# Refining an antibody against an HMA domain

The target, an HMA domain-containing protein from a Nitrospinota bacterium (possibly just one domain of it): MAQTTIHIDGMTCGHCANWVSEALKKLDGVTSVSVSVGEKNALVEHDEEKVTEEMMVSAVEQAGYSVKSFE

The starting antibody Fv: VH: QVQLQQSGPELVRPGASVKMSCKASGYTSTGLNVHWVKQRPGQALEWIGMILLRFGETTLNQKFRGKATLNVDKSSNTAYMQLSSLTSEDSAVYYCARLLRGILYWGQGTTLTVSS VL: DIQMTQSPASLSASVGETVTITCRASENINDYLTWYQQKQGKSPQLLVYNADNLAEGVPSRFSGSGSGTQFSLKINSLQPEDFGGYFCQHQDLGQSTFGGGTKLEVK

Folding the sequences together gives this model.
């Protein structure tokens, strides 16, 4: 299990957090997602063999937001 | 504010193919996806598919498999849609749109006329 | 796949009347429902997002309501510029689904 923090641009409201959270939760191998509009990030717990950074970027962009960076 | 500029109207013969474009300008730091939508005169909107400009990753409505092909040129922020084996049923206005926060922001439309 | 059923398909009304247009989703979509106005020959324009939030610059005579599977767009005291097309949209991750549309015509 790995824990990844994603910095997301374009999150301005609670619905933004919901869109991002739902998109990331649909990835096979994600066990939890915590989104902070104030910190503009998502904290993702996932199986590192199933979930890649590219998959997470793709999910966020499908929701209409942009990944700024990973930490 | 992202602006979507679509290519001009097309008049084509049945059986041909056509390629139309959707150029994004004024892009912000939000992710860019492009949706394609068909509207025949007096008819409802039909979702064709979506493409992510970053990866070229697509989701296509099964109704349009074999009919529509979506592509991108990342360097110019331009999405393309090709329609093949054209018939009169393909005569429509085709919109591109960008999704942001669950809302579609529409281009001006490209009119396609398929005529013998 | 989620289906959006919009009614009525056509509606005649006079200036000053109040009208309501409805959309029904085949499954629960929470409040992820958007309303657009489309004048003939023009691109759609945003009216309401997230079921009940009025877009910037849209007159207050427009309102949206509903959640789950039942949604309504209400136009109070119709003005001449309100005649045209209306449709709802639901966005699922990477897919858009549209209602069948309503043509609002002057009586």
């Amino acid at each position: 299990m790995a824990q990844t923090t994603i910095h997301i641009d374009g999150m301005t409201c609670g619905h933004c957090a919901n869109w991002v959270s739902e998109a990331l939760k649909k990835l096979d191998g994600v066990t939890s997602v915590s989104v902070s509009v104030g910190e503009k990030n998502a904290l993702v717990e996932h199986d590192e063999e199933k979930v890649t950074e590219e998959m997470m970027v793709s999910a966020v962009e499908q929701a209409g937001y942009s990944v700024k960076s990973f930490e | 504010q992202v602006q979507l500029q679509q290519s001009g109207p097309e008049l084509v013969r049945p059986g041909a193919s056509v390629k139309m474009s959707c150029k994004a300008s004024g892009y912000t730091s939000t992710g860019l996806n492009v949706h394609w939508v068909k509207q025949r005169p007096g008819q409802a909107l039909e979702w064709i598919g979506m493409i992510l400009l970053r990866f070229g990753e697509t989701t296509l409505n099964q109704k349009f498999r074999g009919k529509a092909t979506l592509n991108v040129d990342k360097s110019s922020n331009t999405a393309y849609m090709q329609l093949s084996s054209l018939t009169s049923e393909d005569s429509a206005v085709y919109y591109c749109a960008r999704l942001l926060r669950g809302i579609l922001y529409w281009g001006q439309g490209t009119t396609l006329t398929v005529s013998s | 796949d989620i289906q959006m059923t919009q009614s009525p398909a056509s509606l005649s009304a006079s200036v000053g009347e109040t009208v309501t247009i409805t959309c029904r989703a085949s499954e629960n979509i929470n409040d992820y429902l958007t309303w657009y106005q489309q004048k003939q020959g023009k691109s759609p324009q945003l009216l309401v997002y997230n079921a009940d939030n009025l877009a910037e610059g849209v007159p207050s005579r427009f309102s949206g309501s509903g959640s789950g599977t039942q949604f309504s767009l209400k136009i109070n005291s119709l003005q001449p510029e309100d005649f045209g097309g209306y449709f709802c949209q639901h966005q699922d991750l990477g897919q858009s689904t549209f209602g069948g549309g309503t043509k609002l015509e002057v009586k």

The site is largely helical. The heavy chain covers target E54, V57, S58, E61 and Q62 and reaches C16 and Y65, while the light chain meets target H15, W19, A23 and K26.

All structures and binding effects here are computed predictions, not measurements. Antibody residues are marked heavy or light and numbered sequentially along each chain. Each mutant is built from and compared with the template, the best design so far.

## Mutant 1

Q: Does heavy N to G at position 33 improve predicted binding?

A: No, it's roughly neutral, and the template stays. Heavy N33, in CDR-H1, hydrogen-bonds to the backbone of target E61. Glycine has no side chain and makes no lasting contact, which suggests that this bond contributes little.

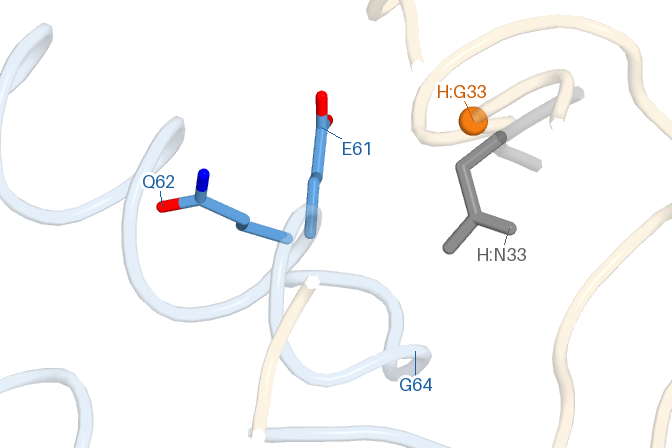
Heavy N to G at position 33 near target E61, Q62 and G64, with the old residue gray, the new one orange and target residues blue. The close-ups each come from a single predicted structure, whose polar contacts are dashed; a bond that most other predictions lack is treated as absent in the text.

## Mutant 2

Q: Is light L to N at position 93 likely to gain or lose affinity?

A: It is predicted to gain affinity and becomes the template. In CDR-L3, leucine rests against target A23 and K26, whereas asparagine keeps only K26. A polar amide may suit the lysine's surroundings better, though the contacts alone don't explain the gain.

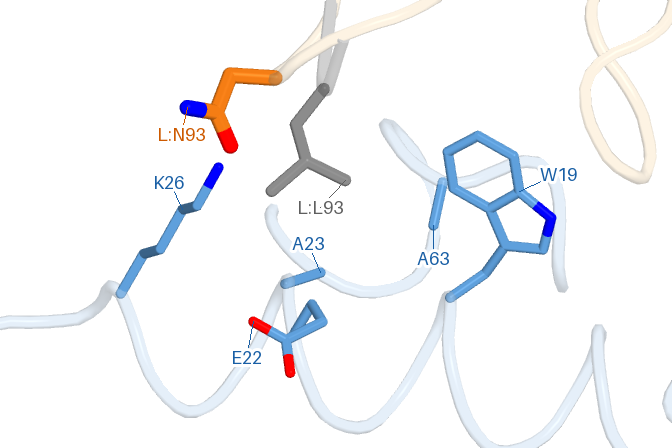
Light L to N at position 93, with target A23 and K26.

## Mutant 3

Q: How would you describe the predicted impact of heavy L to K at position 32?

A: Negligible, most likely, so the template stands. This CDR-H1 leucine has no stable target contact. Lysine reaches target E61, without forming a salt bridge, and light N93 gains a backbone hydrogen bond with target Q62. Neither addition brings an evident benefit.

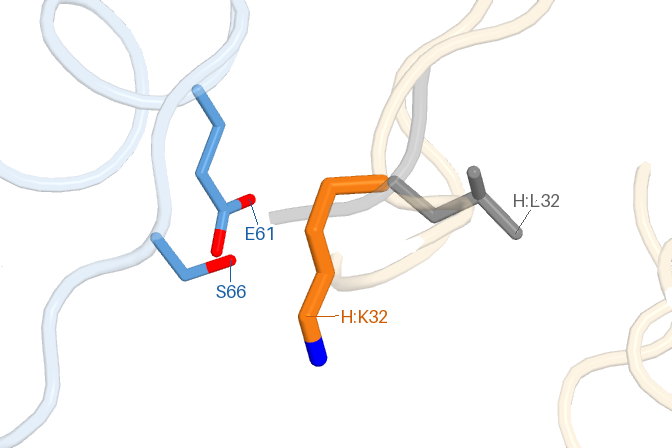
Heavy L to K at position 32, with target E61 and S66.

## Mutant 4

Q: Is heavy L to A at position 99 expected to increase affinity?

A: No; a large decrease is expected, and leucine stays. Heavy L99 only grazes target Q62, A63 and G64, yet with alanine the antibody cannot be placed reliably on the target. Leucine's bulk may support the shape of its loop, CDR-H3.

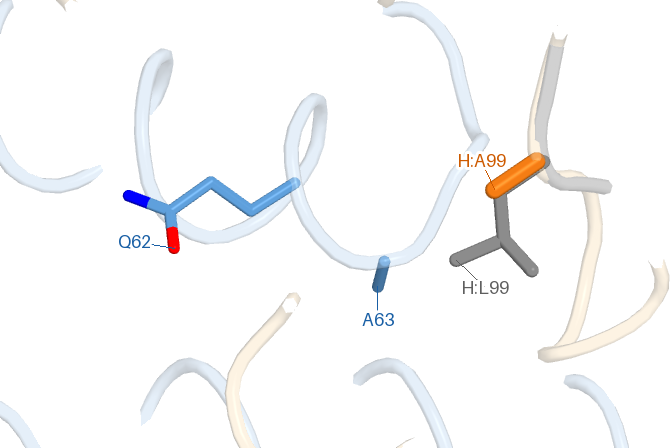
Heavy L to A at position 99, overlaid on the template's pose beside target Q62 and A63.

## Mutant 5

Q: What do light N to D at position 50 and light N to D at position 53 do to predicted affinity?

A: They raise it, giving a new template. In CDR-L2, light D50 keeps asparagine's packing against target H15 and adds a hydrogen bond, while light D53 newly brushes that histidine. Carboxylates are good acceptors for histidine's ring NH, which may explain the pair's gain.

Elsewhere, heavy R101 trades its contacts with target G10 and Y65 for a hydrogen bond to H15, and light D31 loses its bond to H15. Heavy N33 gains a bond to the target Q62 backbone, and heavy L100 settles against target G64.

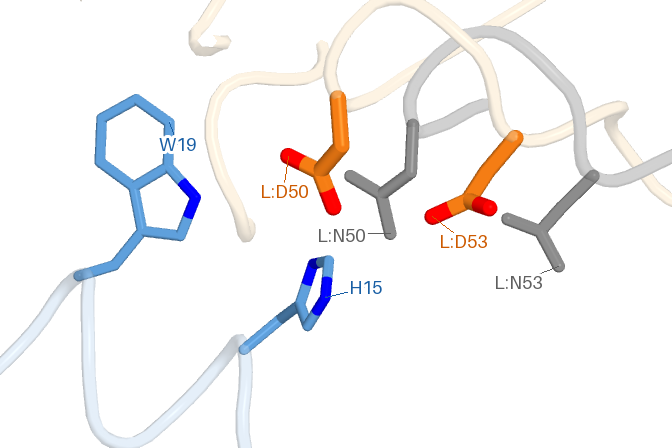
Light N to D at positions 50 and 53, with target H15 and W19.

## Mutant 6

Q: Do light N to K at position 30 and light Y to R at position 32 improve predicted binding?

A: Yes, and both CDR-L1 replacements enter the template. Light N30 has no persistent partner, but lysine forms a salt bridge with target E22. Light R32 keeps tyrosine's contact with target W19, lies against E22 and hydrogen-bonds to N18. Long, positive side chains plausibly suit this patch of acid and aromatic ring, although neither is tested alone.

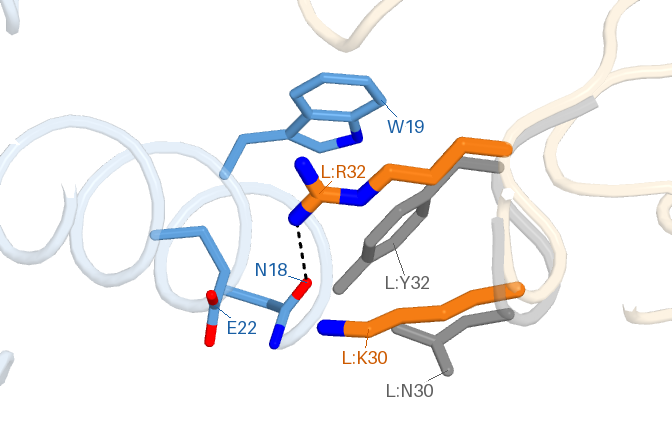
Light N to K at position 30 and Y to R at position 32, with target N18, W19 and E22.

## Mutant 7

Q: Is a mutant with heavy L to Q at position 52 and light N to T at position 93 likely to gain or lose affinity?

A: It is predicted to lose a great deal and is dropped. In the template, heavy L52 of CDR-H2 sits against target S58, E61 and Q62, while light N93 skims target K26 and Q62. The mutant has no dependable modelled arrangement. Making a well-packed leucine polar could be costly, but the threonine may share responsibility.

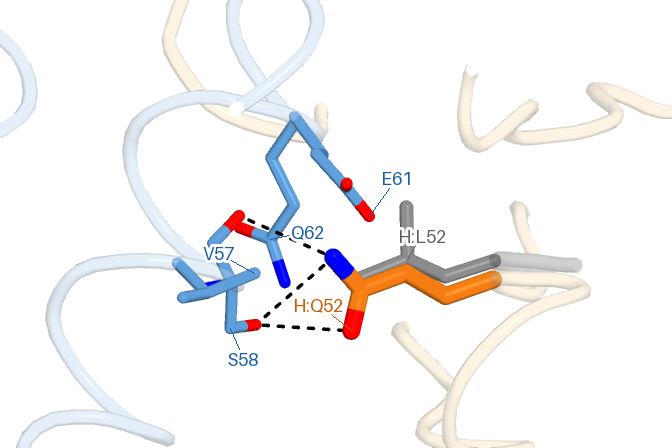
Heavy L to Q at position 52, with target S58, E61 and Q62.

## Mutant 8

Q: How would you describe the predicted impact of light K to R at position 30 with light D to K at position 53?

A: Negative, most likely, so neither is kept. Arginine preserves the salt bridge to target E22, and light position 53 still just brushes target H15. However, heavy R101 loses its packing on target H15 and its backbone bond to A63. Reversing a charge near the histidine may unsettle that area, though the two effects cannot be separated.

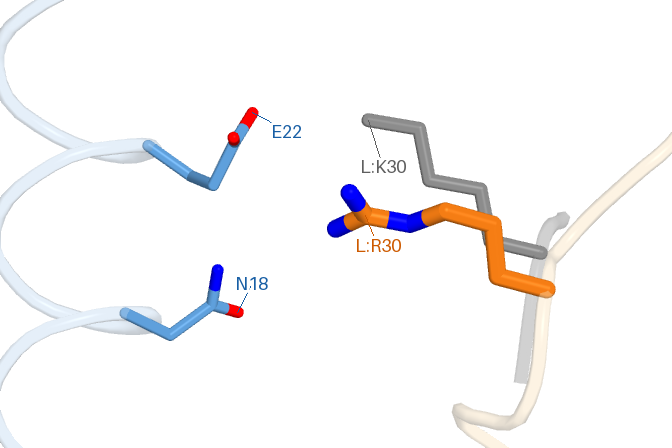
Light K to R at position 30, with target N18 and E22.

## Mutant 9

Q: Is heavy L to F at position 99 expected to increase affinity?

A: No; no change is expected, and the template keeps leucine. Phenylalanine replaces glancing contacts with packing against target W19 and A63. Given alanine's poor result, this position seems to need hydrophobic bulk, of which leucine already supplies enough.

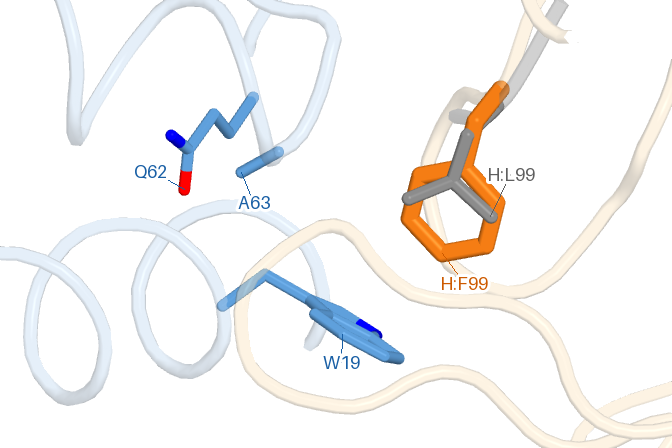
Heavy L to F at position 99, with target W19, Q62 and A63.

## Mutant 10

Q: What do heavy L to V at position 100 and heavy R to I at position 101 do to predicted affinity?

A: They reduce it sharply and are discarded. In CDR-H3, heavy L100 lies against target G64 and Y65, whereas the shorter valine scarcely reaches A63 and G64. Heavy I101 keeps arginine's backbone bond to target A63 and its packing on H15 and W19, but swaps C16 for Y65 and loses the hydrogen bond to H15. Lost reach, lost hydrogen bonding or both may be responsible.

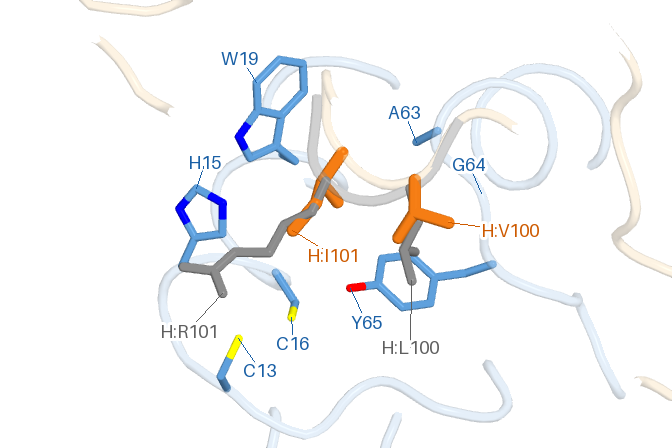
Heavy L to V at position 100 and R to I at position 101, with target H15, C16, W19, A63, G64 and Y65.

## Mutant 11

Q: Do heavy G to K at position 102 and light D to H at position 92 improve predicted binding?

A: No, they make it far worse, and the template is unchanged. Heavy G102 lightly touches target W19, and light D92 forms a salt bridge with target K26. The mutant yields no trustworthy complex, so explanations are tentative: histidine removes a complementary charge, and lysine may crowd a place where glycine fits.

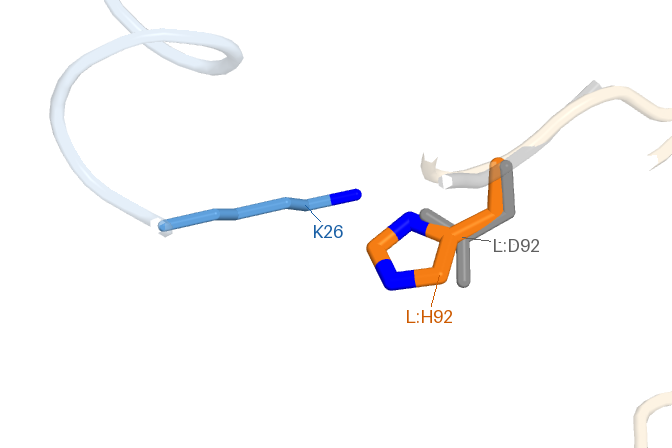
Light D to H at position 92, overlaid on the template's pose beside target K26.

## Mutant 12

Q: Is a mutant with heavy T to Y at position 30 and heavy L to F at position 52 likely to gain or lose affinity?

A: A large loss is predicted, so it is set aside. Heavy T30 sits at the fringe of target E61 and S66, and heavy L52 fits against target S58, E61 and Q62. With both aromatic rings, the antibody's placement becomes uncertain. One or both may be too bulky.

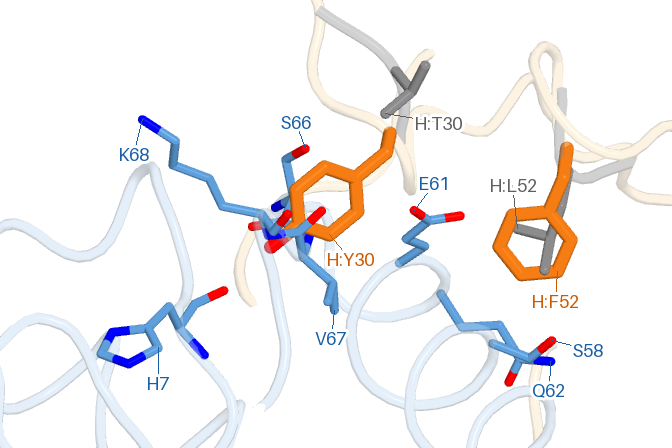
Heavy T to Y at position 30 and L to F at position 52, overlaid on the template's pose near target S58, E61, Q62 and S66.

## Mutant 13

Q: How would you describe the predicted impact of heavy L to K at position 32 on the current template?

A: Negligible, most likely, and it is not adopted. Unlike leucine, lysine touches target E61 and S66. Meanwhile, heavy L52 loses its packing on target E61, and heavy R98 loses a hydrogen bond to the target G64 backbone. The gains and losses may cancel.

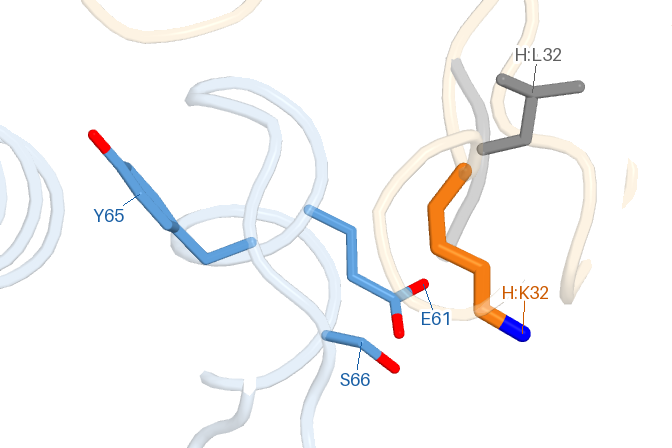
Heavy L to K at position 32, with target E61, Y65 and S66.

## Mutant 14

Q: Is heavy F to N at position 55 expected to increase affinity?

A: Yes, an increase is expected, and this becomes the template. In CDR-H2, phenylalanine leans on target E54 and V57, while asparagine hydrogen-bonds to E54. Neighbouring heavy R54 gives up a bond to the target V67 backbone for a salt bridge with E54 and a hydrogen bond to S58. Light N93 also regains packing on target K26. A small polar residue probably suits this acidic spot and lets the arginine reposition.

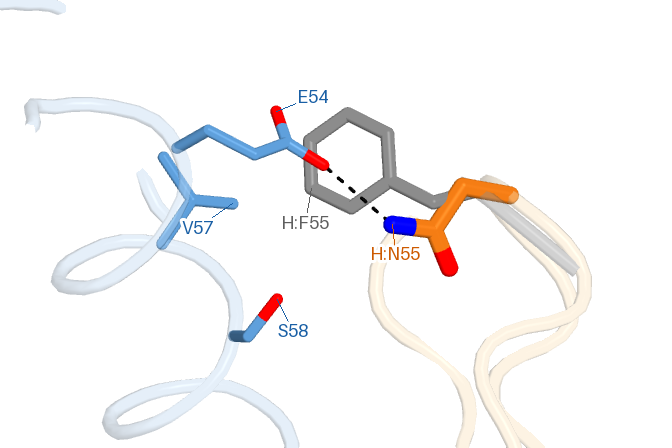
Heavy F to N at position 55, with target E54, V57 and S58.

## Mutant 15

Q: What do heavy L to K at position 32 and light Q to I at position 91 do to predicted affinity?

A: They leave it about the same, so the template stays. Lysine again adds a contact with target E61, and isoleucine rests on target W19 as glutamine does. Light position 91 therefore seems to tolerate either a polar or a nonpolar side chain against the ring.

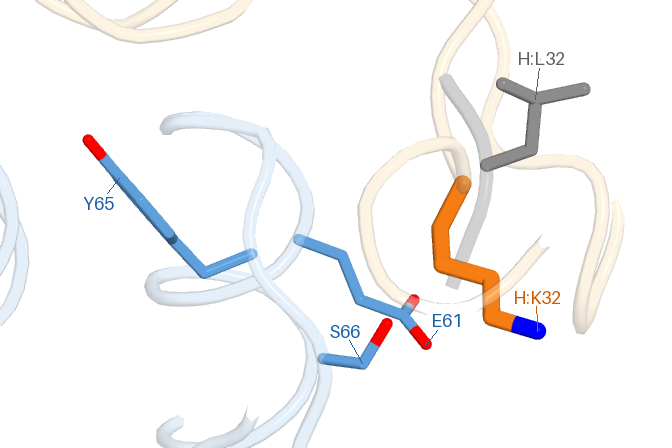
Heavy L to K at position 32, beside target E61, Y65 and S66.

## Mutant 16

Q: Do heavy T to L at position 30 and heavy L to F at position 52 improve predicted binding?

A: No, they make it much worse, and neither is kept. Heavy position 30 has no lasting contact before or after, and heavy F52 meets target S58, E61 and Q62 just as leucine does. The losses lie elsewhere: heavy M50 leaves target Q62, heavy E57 loses its hydrogen bond to target S58, and light N93 leaves target K26. The larger ring may push these partners apart, though it is not tested alone.

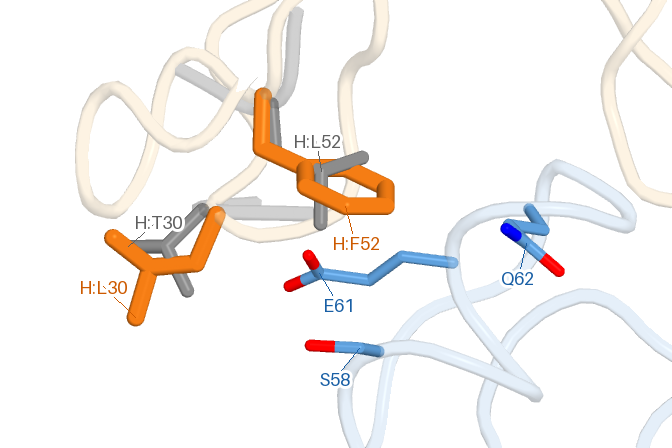
Heavy T to L at position 30 and L to F at position 52, with target S58, E61 and Q62.

## What the predictions favor

The best design is mutant 14: VH: QVQLQQSGPELVRPGASVKMSCKASGYTSTGLNVHWVKQRPGQALEWIGMILLRNGETTLNQKFRGKATLNVDKSSNTAYMQLSSLTSEDSAVYYCARLLRGILYWGQGTTLTVSS VL: DIQMTQSPASLSASVGETVTITCRASENIKDRLTWYQQKQGKSPQLLVYDADDLAEGVPSRFSGSGSGTQFSLKINSLQPEDFGGYFCQHQDNGQSTFGGGTKLEVK

It carries light K30, R32, D50, D53 and N93, plus heavy N55. It is predicted to bind far better than the starting antibody, with a confidently modelled interface.

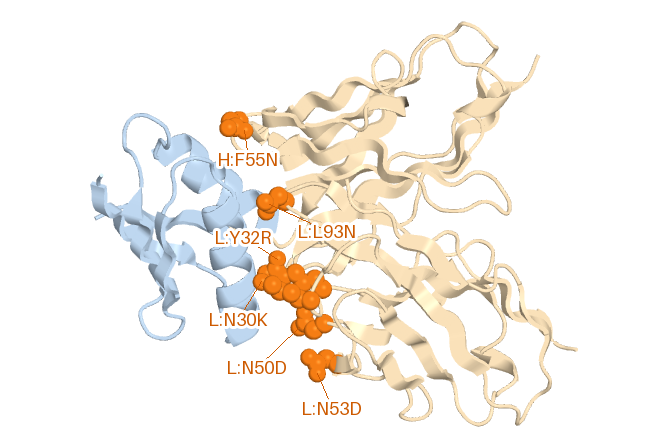
The final complex, with the target pale blue, the antibody pale orange and side chains that differ from the start as orange spheres.

On the light chain, the predictions favor matching the target's polar groups: positive residues at 30 and 32 near target E22 and W19, aspartates at 50 and 53 near target H15, and aspartate at 92 with asparagine at 93 beside target K26.

On the heavy chain, they favor leucine at 52 against target S58, E61 and Q62, with arginine at 54 and a small polar residue at 55 facing target E54. In CDR-H3, they favor hydrophobic bulk at heavy 99, leucine at 100 against target G64 and Y65, and arginine at 101 beside target H15.

The predictions argue against shrinking heavy L99 to alanine. On evidence from paired replacements only, they also disfavor glutamine or phenylalanine at heavy 52, shorter side chains at heavy 100 and 101, lysine at heavy 102, and removing the negative charge at light 53 or 92. Extra contact alone, as with heavy K32 or F99, brings no predicted gain.